The starting design is a 70-residue minibinder against an SRPBCC family protein from Chitinophaga. All structures and binding effects here are computed, not measured.

Target: MKTESLIKPEPLIVERTYPATPQKVWDAITDPDKMRVWYFDTKGFKVEKGTEFSFDCFCDETLFRHLCVVTEVVPQRKIAYTWRYEGFPGNSEVTWELFPENGGTRLKLTHTGLESFPQDHPSFVRSSFMGGWGDFLDRALPEFLQQAA

Starting design: VKYEYSFKFVDEDGNVTTKTEDELPEELRELLLYGYYPFYFSENGYRSIGELIKDGKTYTVFLKRRRIPQ

Computed backbone of the complex, before any changes:
């Protein structure tokens, strides 16, 4: 007895603390020149509500063009943007939140709406998103922050 | 430990060409790996590393690194 519809829409949350100031972490996630080093090479990104931006990557032979619109900005503390794929149904939202803490910054990444993507496509399953965010937040970002001035 | 680097070149019309580092002239290989902004290597997918302009055409260049088992 199985039901193909098994999964319920739970947000994907990744939360990490970095020994870097909130300003350094904010710059890392909002400055396109820094973002291209550890995150994505964005086109058109600006820290301004309503900004449309995009970025591309390949998974195997498939080019995934991400189409995003900035939905919320609270300087130094929060930025959110929609996240969908050109040529695929579905839309989602990614929210970055920073919390100053003694000795560093706690960063919370929330990705909602993943269930709206084609669930029979291996690139859009929850574990694929969790793996990608994990690599960014457990390896790429901390390595970037450690070497950034 | 050795790594293999693979590149995808996407022209303005969306045509994709894929090359491993051994398929590139040494100068281009050095330019693409070390002449652009610092970037993080990816072993799970291709990440953009910038644009290449050649013969008046612009290519978006993507890089992937794969560890070669021994």
């Amino acid at each position: 007895m199985k039901t193909e519809s098994l999964i319920k829409p739970e947000p994907l949350i990744v939360e990490r603390t970095y020994p870097a100031t909130p300003q350094k972490v904010w710059d890392a996630i909002t400055d396109p020149d820094k973002m291209r080093v550890w995150y994505f090479d964005t086109k058109g990104f600006k820290v301004e509500k309503g900004t449309e931006f995009s970025f591309d990557c390949f998974c195997d032979e498939t080019l995934f063009r991400h189409l995003c619109v900035v939905t919320e900005v609270v300087p130094q503390r929060k930025i959110a943007y929609t996240w969908r794929y050109e040529g695929f149904p579905g839309n989602s939202e990614v929210t970055w939140e920073l919390f100053p803490e003694n000795g560093g910054t706690r960063l919370k990444l929330t990705h909602t709406g993943l269930e709206s993507f084609p669930q029979d496509h291996p690139s859009f399953v929850r574990s694929s998103f969790m793996g990608g965010w994990g690599d960014f937040l457990d390896r790429a970002l901390p390595e970037f922050l450690q070497q950034a001035a | 430990v050795k790594y293999e680097y693979s590149f995808k070149f996407v022209d303005e019309d969306g045509n994709v060409t894929t090359k491993t580092e051994d398929e590139l002239p040494e100068e281009l290989r050095e330019l693409l790996l070390y002449g652009y902004y610092p970037f993080y290597f990816s072993e799970n997918g291709y990440r953009s590393i910038g644009e290449l302009i050649k013969d008046g055409k612009t290519y978006t260049v993507f890089l992937k690194r794969r560890r070669i088992p021994q």

The binder gathers K8, V10, V16, Y46 and F62 around target F58, with Y46 also pairing backbones with it and K8 forming a salt bridge to target E61. Along the binder's loop, Y40 rests on target A140 and E143, R47 hydrogen-bonds to the backbone of target Y39, and S48 to target D41. This is the first working design; mutations carry forward only when a trial improves on it.

## Trial 1

Combining V to W at position 10, Y to D at 37 and R to K at 47 is a predicted loss for binding. No reliable pose emerges. Tryptophan may crowd target F58, and lysine may miss arginine's hydrogen bond to target Y39.

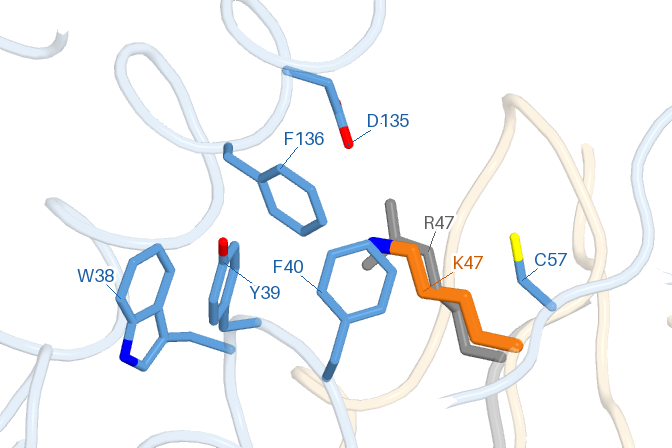
R to K at position 47 near target Y39 and F40, with the old side chain gray, the new orange and target residues blue. Here and below, any dashes link polar atoms that lie close in one sampled model; the text counts only contacts that most of the models share.

## Trial 2

Mutating V to L at position 16, F to M at 39 and F to M at 62 likely makes a looser binder than the working design. Its placement is uncertain. Flexible methionine may replace binder F62's flat ring poorly against target D56, C57 and F58.

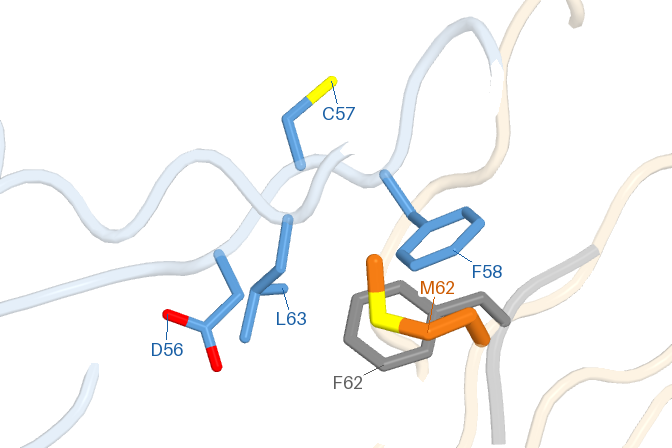
F to M at position 62, with target D56, C57, F58 and L63.

## Trial 3

When E to A at position 27, G to D at 35, S to A at 48 and E to R at 51 are introduced, predicted binding is weakened. The pose is unresolved. Of these binder residues, only S48 has steady target contact beforehand, and alanine lacks its hydroxyl for bonding to target D41.

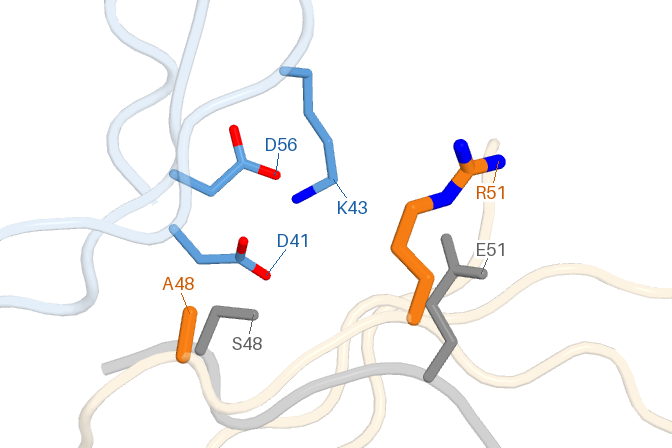
S to A at position 48 and E to R at 51, with target D41, K43 and D56.

## Trial 4

For the binder carrying F to R at position 39, Y to I at 40, R to P at 47 and S to E at 48, modelled association is strongly favored over the working design. All four mutations carry forward.

Binder R39 hydrogen-bonds to the backbone of target R36, which phenylalanine only grazes. Binder I40 keeps tyrosine's contacts, adds packing on target V37, W38 and F144, and pairs backbones with V37; a compact, branched side chain seems to suit this largely nonpolar patch. Binder P47 gives up arginine's hydrogen bond but sits against target F40 and C57, perhaps stiffening the loop. Binder E48 forms a salt bridge to target K43 and pairs backbones with target D56, despite the nearby negative charges of target D41 and D56.

The unchanged binder residues F41 and E43 gain backbone hydrogen bonds to target R139 and D135, respectively. The whole loop appears better seated, though no single mutation can take the credit.

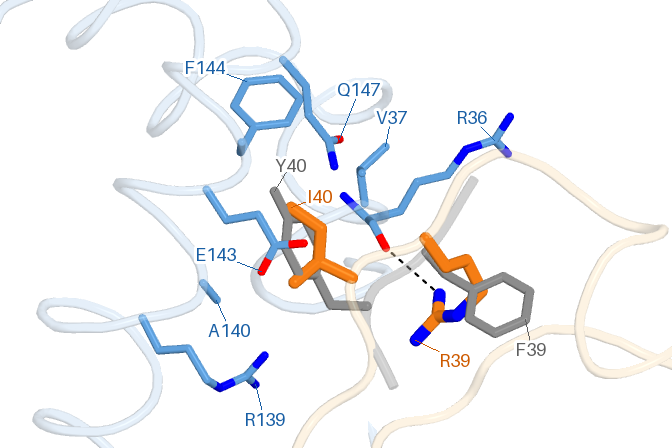
Y to I at position 40 and F to R at 39, with target R36, V37, A140, E143 and F144.

## Trial 5

With P to G at position 38, P to R at 47, E to A at 48 and F to Y at 62, the binder is expected to fall far short of the working design. Binder R47 bonds to the backbones of target W38 and Y39, but binder A48 loses the links to target K43 and D56. Binder Y62 retains only target F58, and binder R39 and E43 lose their backbone-mediated bonds, suggesting a displaced loop.

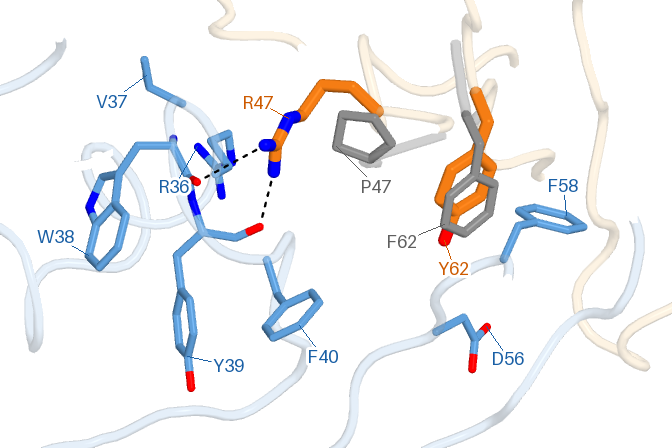
P to R at position 47 and F to Y at 62 near target W38, Y39 and F58, with the old binder overlaid on the new pose.

## Trial 6

Combining K to L at position 8, V to L at 10, E to R at 43 and Y to N at 46 is a large predicted loss. There is no dependable pose, but binder positions 8 and 43 can no longer form their salt bridges to target E61 and R139.

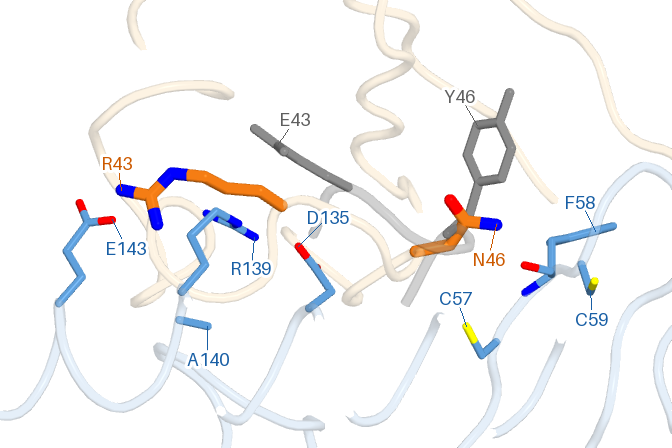
E to R at position 43 and Y to N at 46, overlaid on the earlier pose near target F58, D135 and R139.

## Trial 7

Mutating P to V at position 38, I to N at 40, G to F at 45 and F to W at 62 is predicted to make a much looser binder. Its position is unsettled. Polar asparagine probably suits the patch around target V37 and W38 poorly, and the larger rings may crowd target F58.

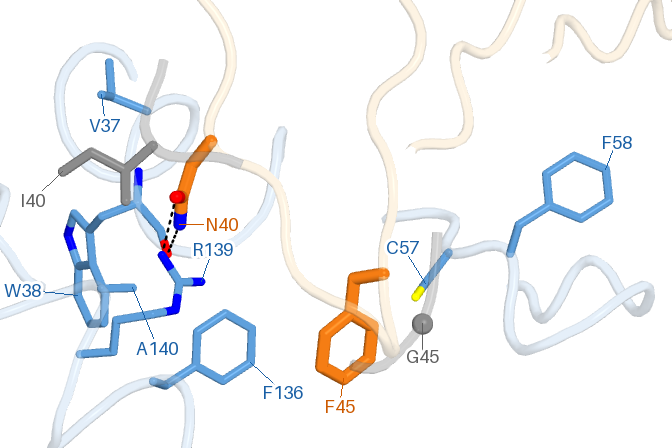
I to N at position 40 and G to F at 45, with target V37, W38, C57 and F58.

## Trial 8

When P to G at position 38, R to V at 39, E to Y at 43 and E to S at 48 enter the working design, computed binding is greatly weakened. No clear pose results. Removing the glutamates that pair with target R139 and K43 is a plausible cause.

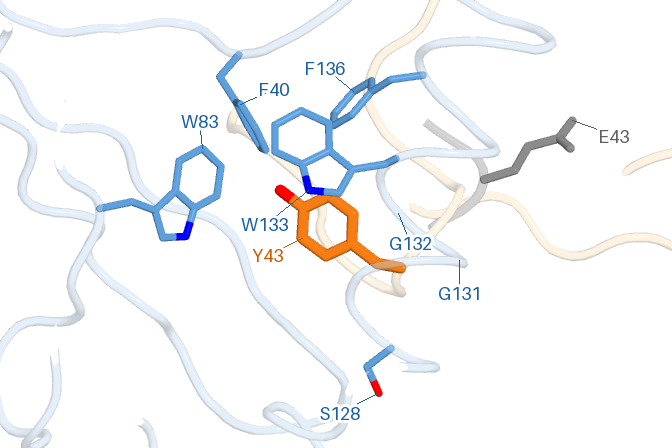
E to Y at position 43, overlaid on the earlier pose near target G132, W133 and F136.

## Trial 9

For the binder carrying P to R at position 47, E to A at 48 and F to Y at 62, predicted association is strongly disfavored. This repeats trial 5 without the glycine, so these three suffice for a large loss. Here binder R47 forms a salt bridge to target D135, and binder Y62 keeps phenylalanine's contacts. That apparently cannot offset the binder's lost links from position 48 to target K43 and D56, or its looser hold on target R36 and V37 through positions 39 and 40.

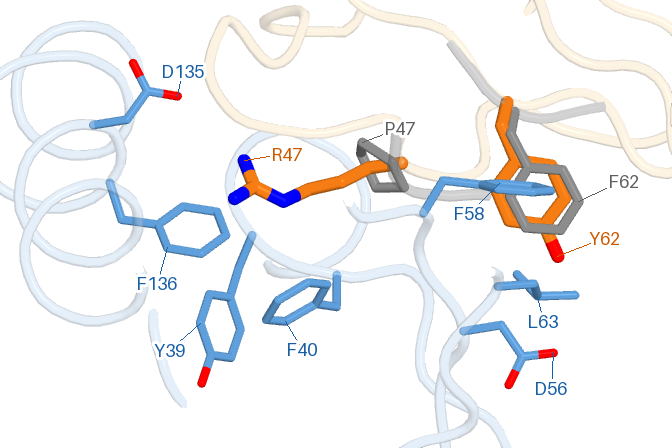
P to R at position 47 and F to Y at 62, with target F40, F58, D135 and F136.

## Trial 10

With T to V at position 18, E to K at 43 and F to E at 62, the binder is expected to underperform the working design by far. Its pose is uncertain, but repulsion is plausible: lysine could face target R139, and glutamate target D56.

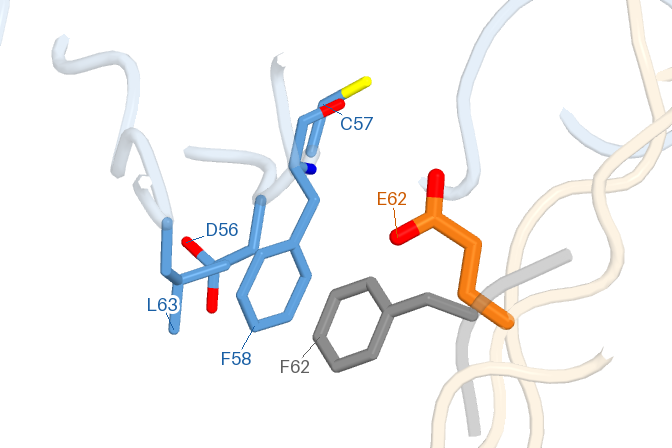
F to E at position 62, overlaid on the earlier pose near target D56 and F58.

## Trial 11

Combining K to T at position 8, R to Q at 39 and I to W at 40 is a large computed loss for binding. The variant cannot be placed reliably. Tryptophan may be too bulky for isoleucine's niche, and threonine cannot supply the salt bridge to target E61.

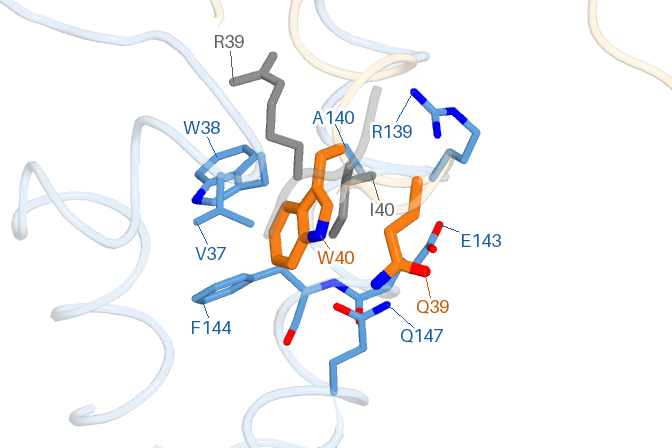
I to W at position 40 and R to Q at 39, overlaid on the earlier pose near target V37, W38 and F144.

## Trial 12

Mutating P to F at position 38, F to Y at 41, F to W at 62 and R to E at 65 is predicted to make a far looser binder. Binder E65 should ease a repulsion with target R139, so added bulk elsewhere may be responsible, but there is no trustworthy pose to check.

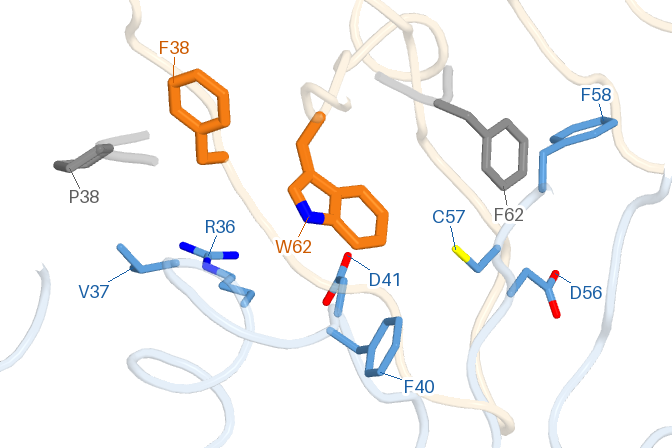
F to W at position 62 and P to F at 38, overlaid on the earlier pose near target V37 and F58.

## Trial 13

When V to Q at position 16, Y to W at 37, F to Y at 41 and E to H at 43 are introduced, modelled binding is sharply weakened. The new contacts are unresolved. Glutamine may pack poorly on target F58, and histidine lacks the negative charge that pairs with target R139.

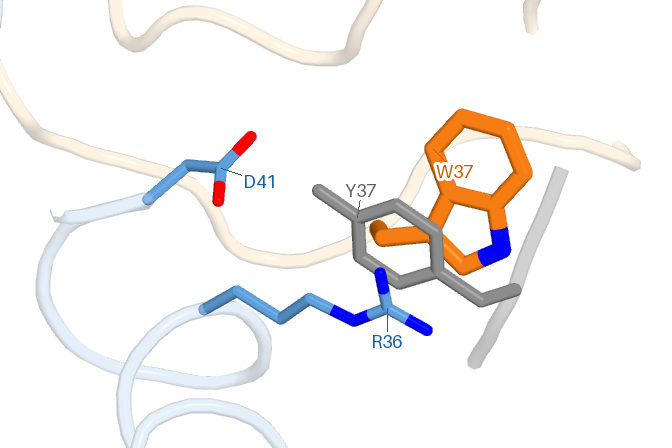
Y to W at position 37, overlaid on the earlier pose near target R36 and D41.

## Trial 14

For the binder carrying R to L at position 39, G to N at 45 and E to Q at 48, computed association is heavily disfavored. No convincing pose appears. Leucine's side chain cannot hydrogen-bond to target R36, and glutamine offers target K43 no charge; either could contribute.

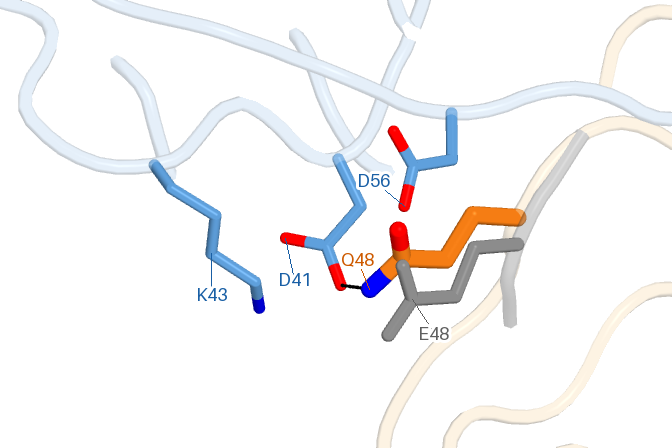
E to Q at position 48, with target D41, K43 and D56.

## Trial 15

With V to M at position 1, P to G at 38 and L to A at 63, the binder is expected to outbind the working design, and all three mutations carry forward. Before and after, binder positions 1 and 63 make no lasting target contact, and position 38 only brushes target V37. The contacts do not explain the gain.

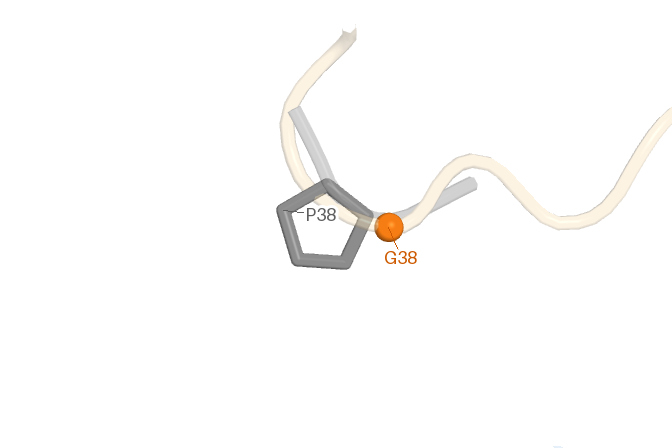
P to G at position 38, with no target residue near enough to draw.

## Trial 16

Combining K to R at position 8, R to K at 39, F to L at 41 and N to L at 44 is a large predicted loss. Binder R8 adds a bond to the backbone of target D60, and binder L41 adds packing on target V37 and W38. However, binder K39 trades the hydrogen bond to target R36 for a like-charge encounter, binder L44 loses target G132, and binder F62 loses target C57. These costs seem to outweigh the additions.

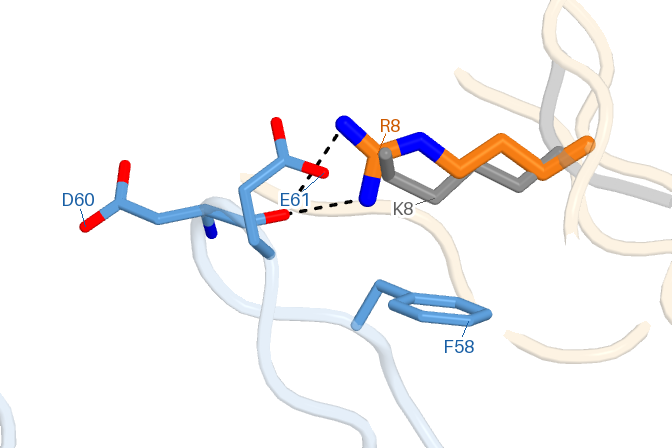
K to R at position 8, with target F58, D60 and E61.

## Trial 17

Mutating E to D at position 43, Y to L at 46 and F to V at 62 is predicted to make a much looser binder. Its pose is undetermined. Aromatic packing around target F58 is presumably lost, and the shorter aspartate may not reach target R139.

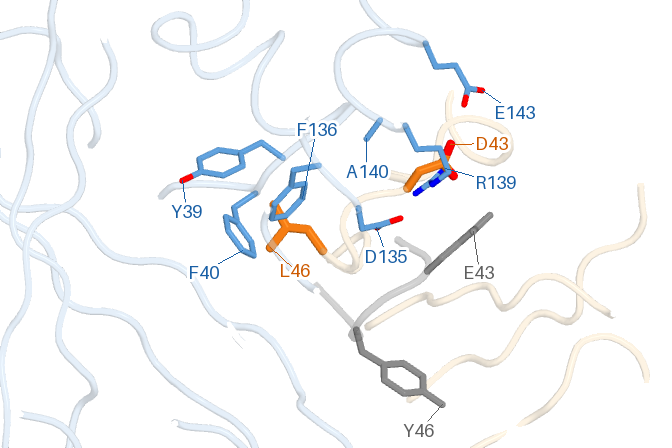
Y to L at position 46 and E to D at 43, overlaid on the earlier pose near target F40, D135 and R139.

## The final design

The best design combines the mutations of trials 4 and 15. It is predicted to bind far better than the start, with a confidently modelled interface.

Final design: MKYEYSFKFVDEDGNVTTKTEDELPEELRELLLYGYYGRIFSENGYPEIGELIKDGKTYTVFAKRRRIPQ

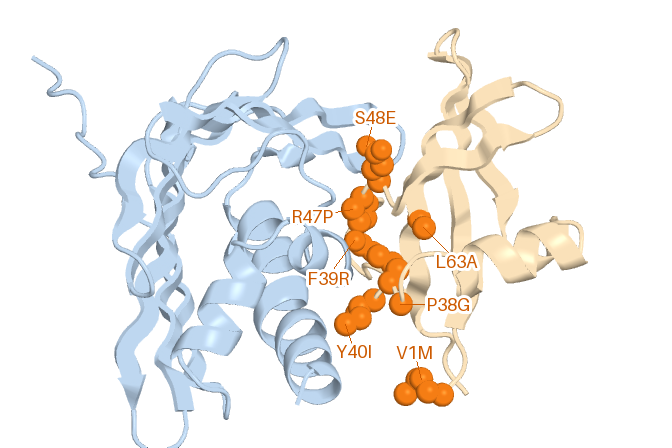
The final complex, with the target pale blue, the binder pale orange and side chains that differ from the start as orange spheres.

## What the target wants

No mutation is tested alone, so these preferences are inferred. The predictions favor surrounding target F58 with the binder's aromatic Y46 and F62 and small nonpolar V10 and V16, while binder K8 supplies a positive charge for target E61.

They also favor a loop anchored by backbone hydrogen bonds. It carries arginine at 39 for the backbone of target R36, compact isoleucine at 40 for the patch around target V37, W38 and F144, and proline at 47 against target F40 and C57. Glutamates at binder positions 43 and 48 pair with target R139 and K43.

The predictions disfavor designs that remove those charges, replace binder F62 or Y46, or put a polar or bulky residue at binder position 40. Even conservative swaps appear in losing variants, and extra contacts do not appear to compensate when the loop's existing bonds are lost.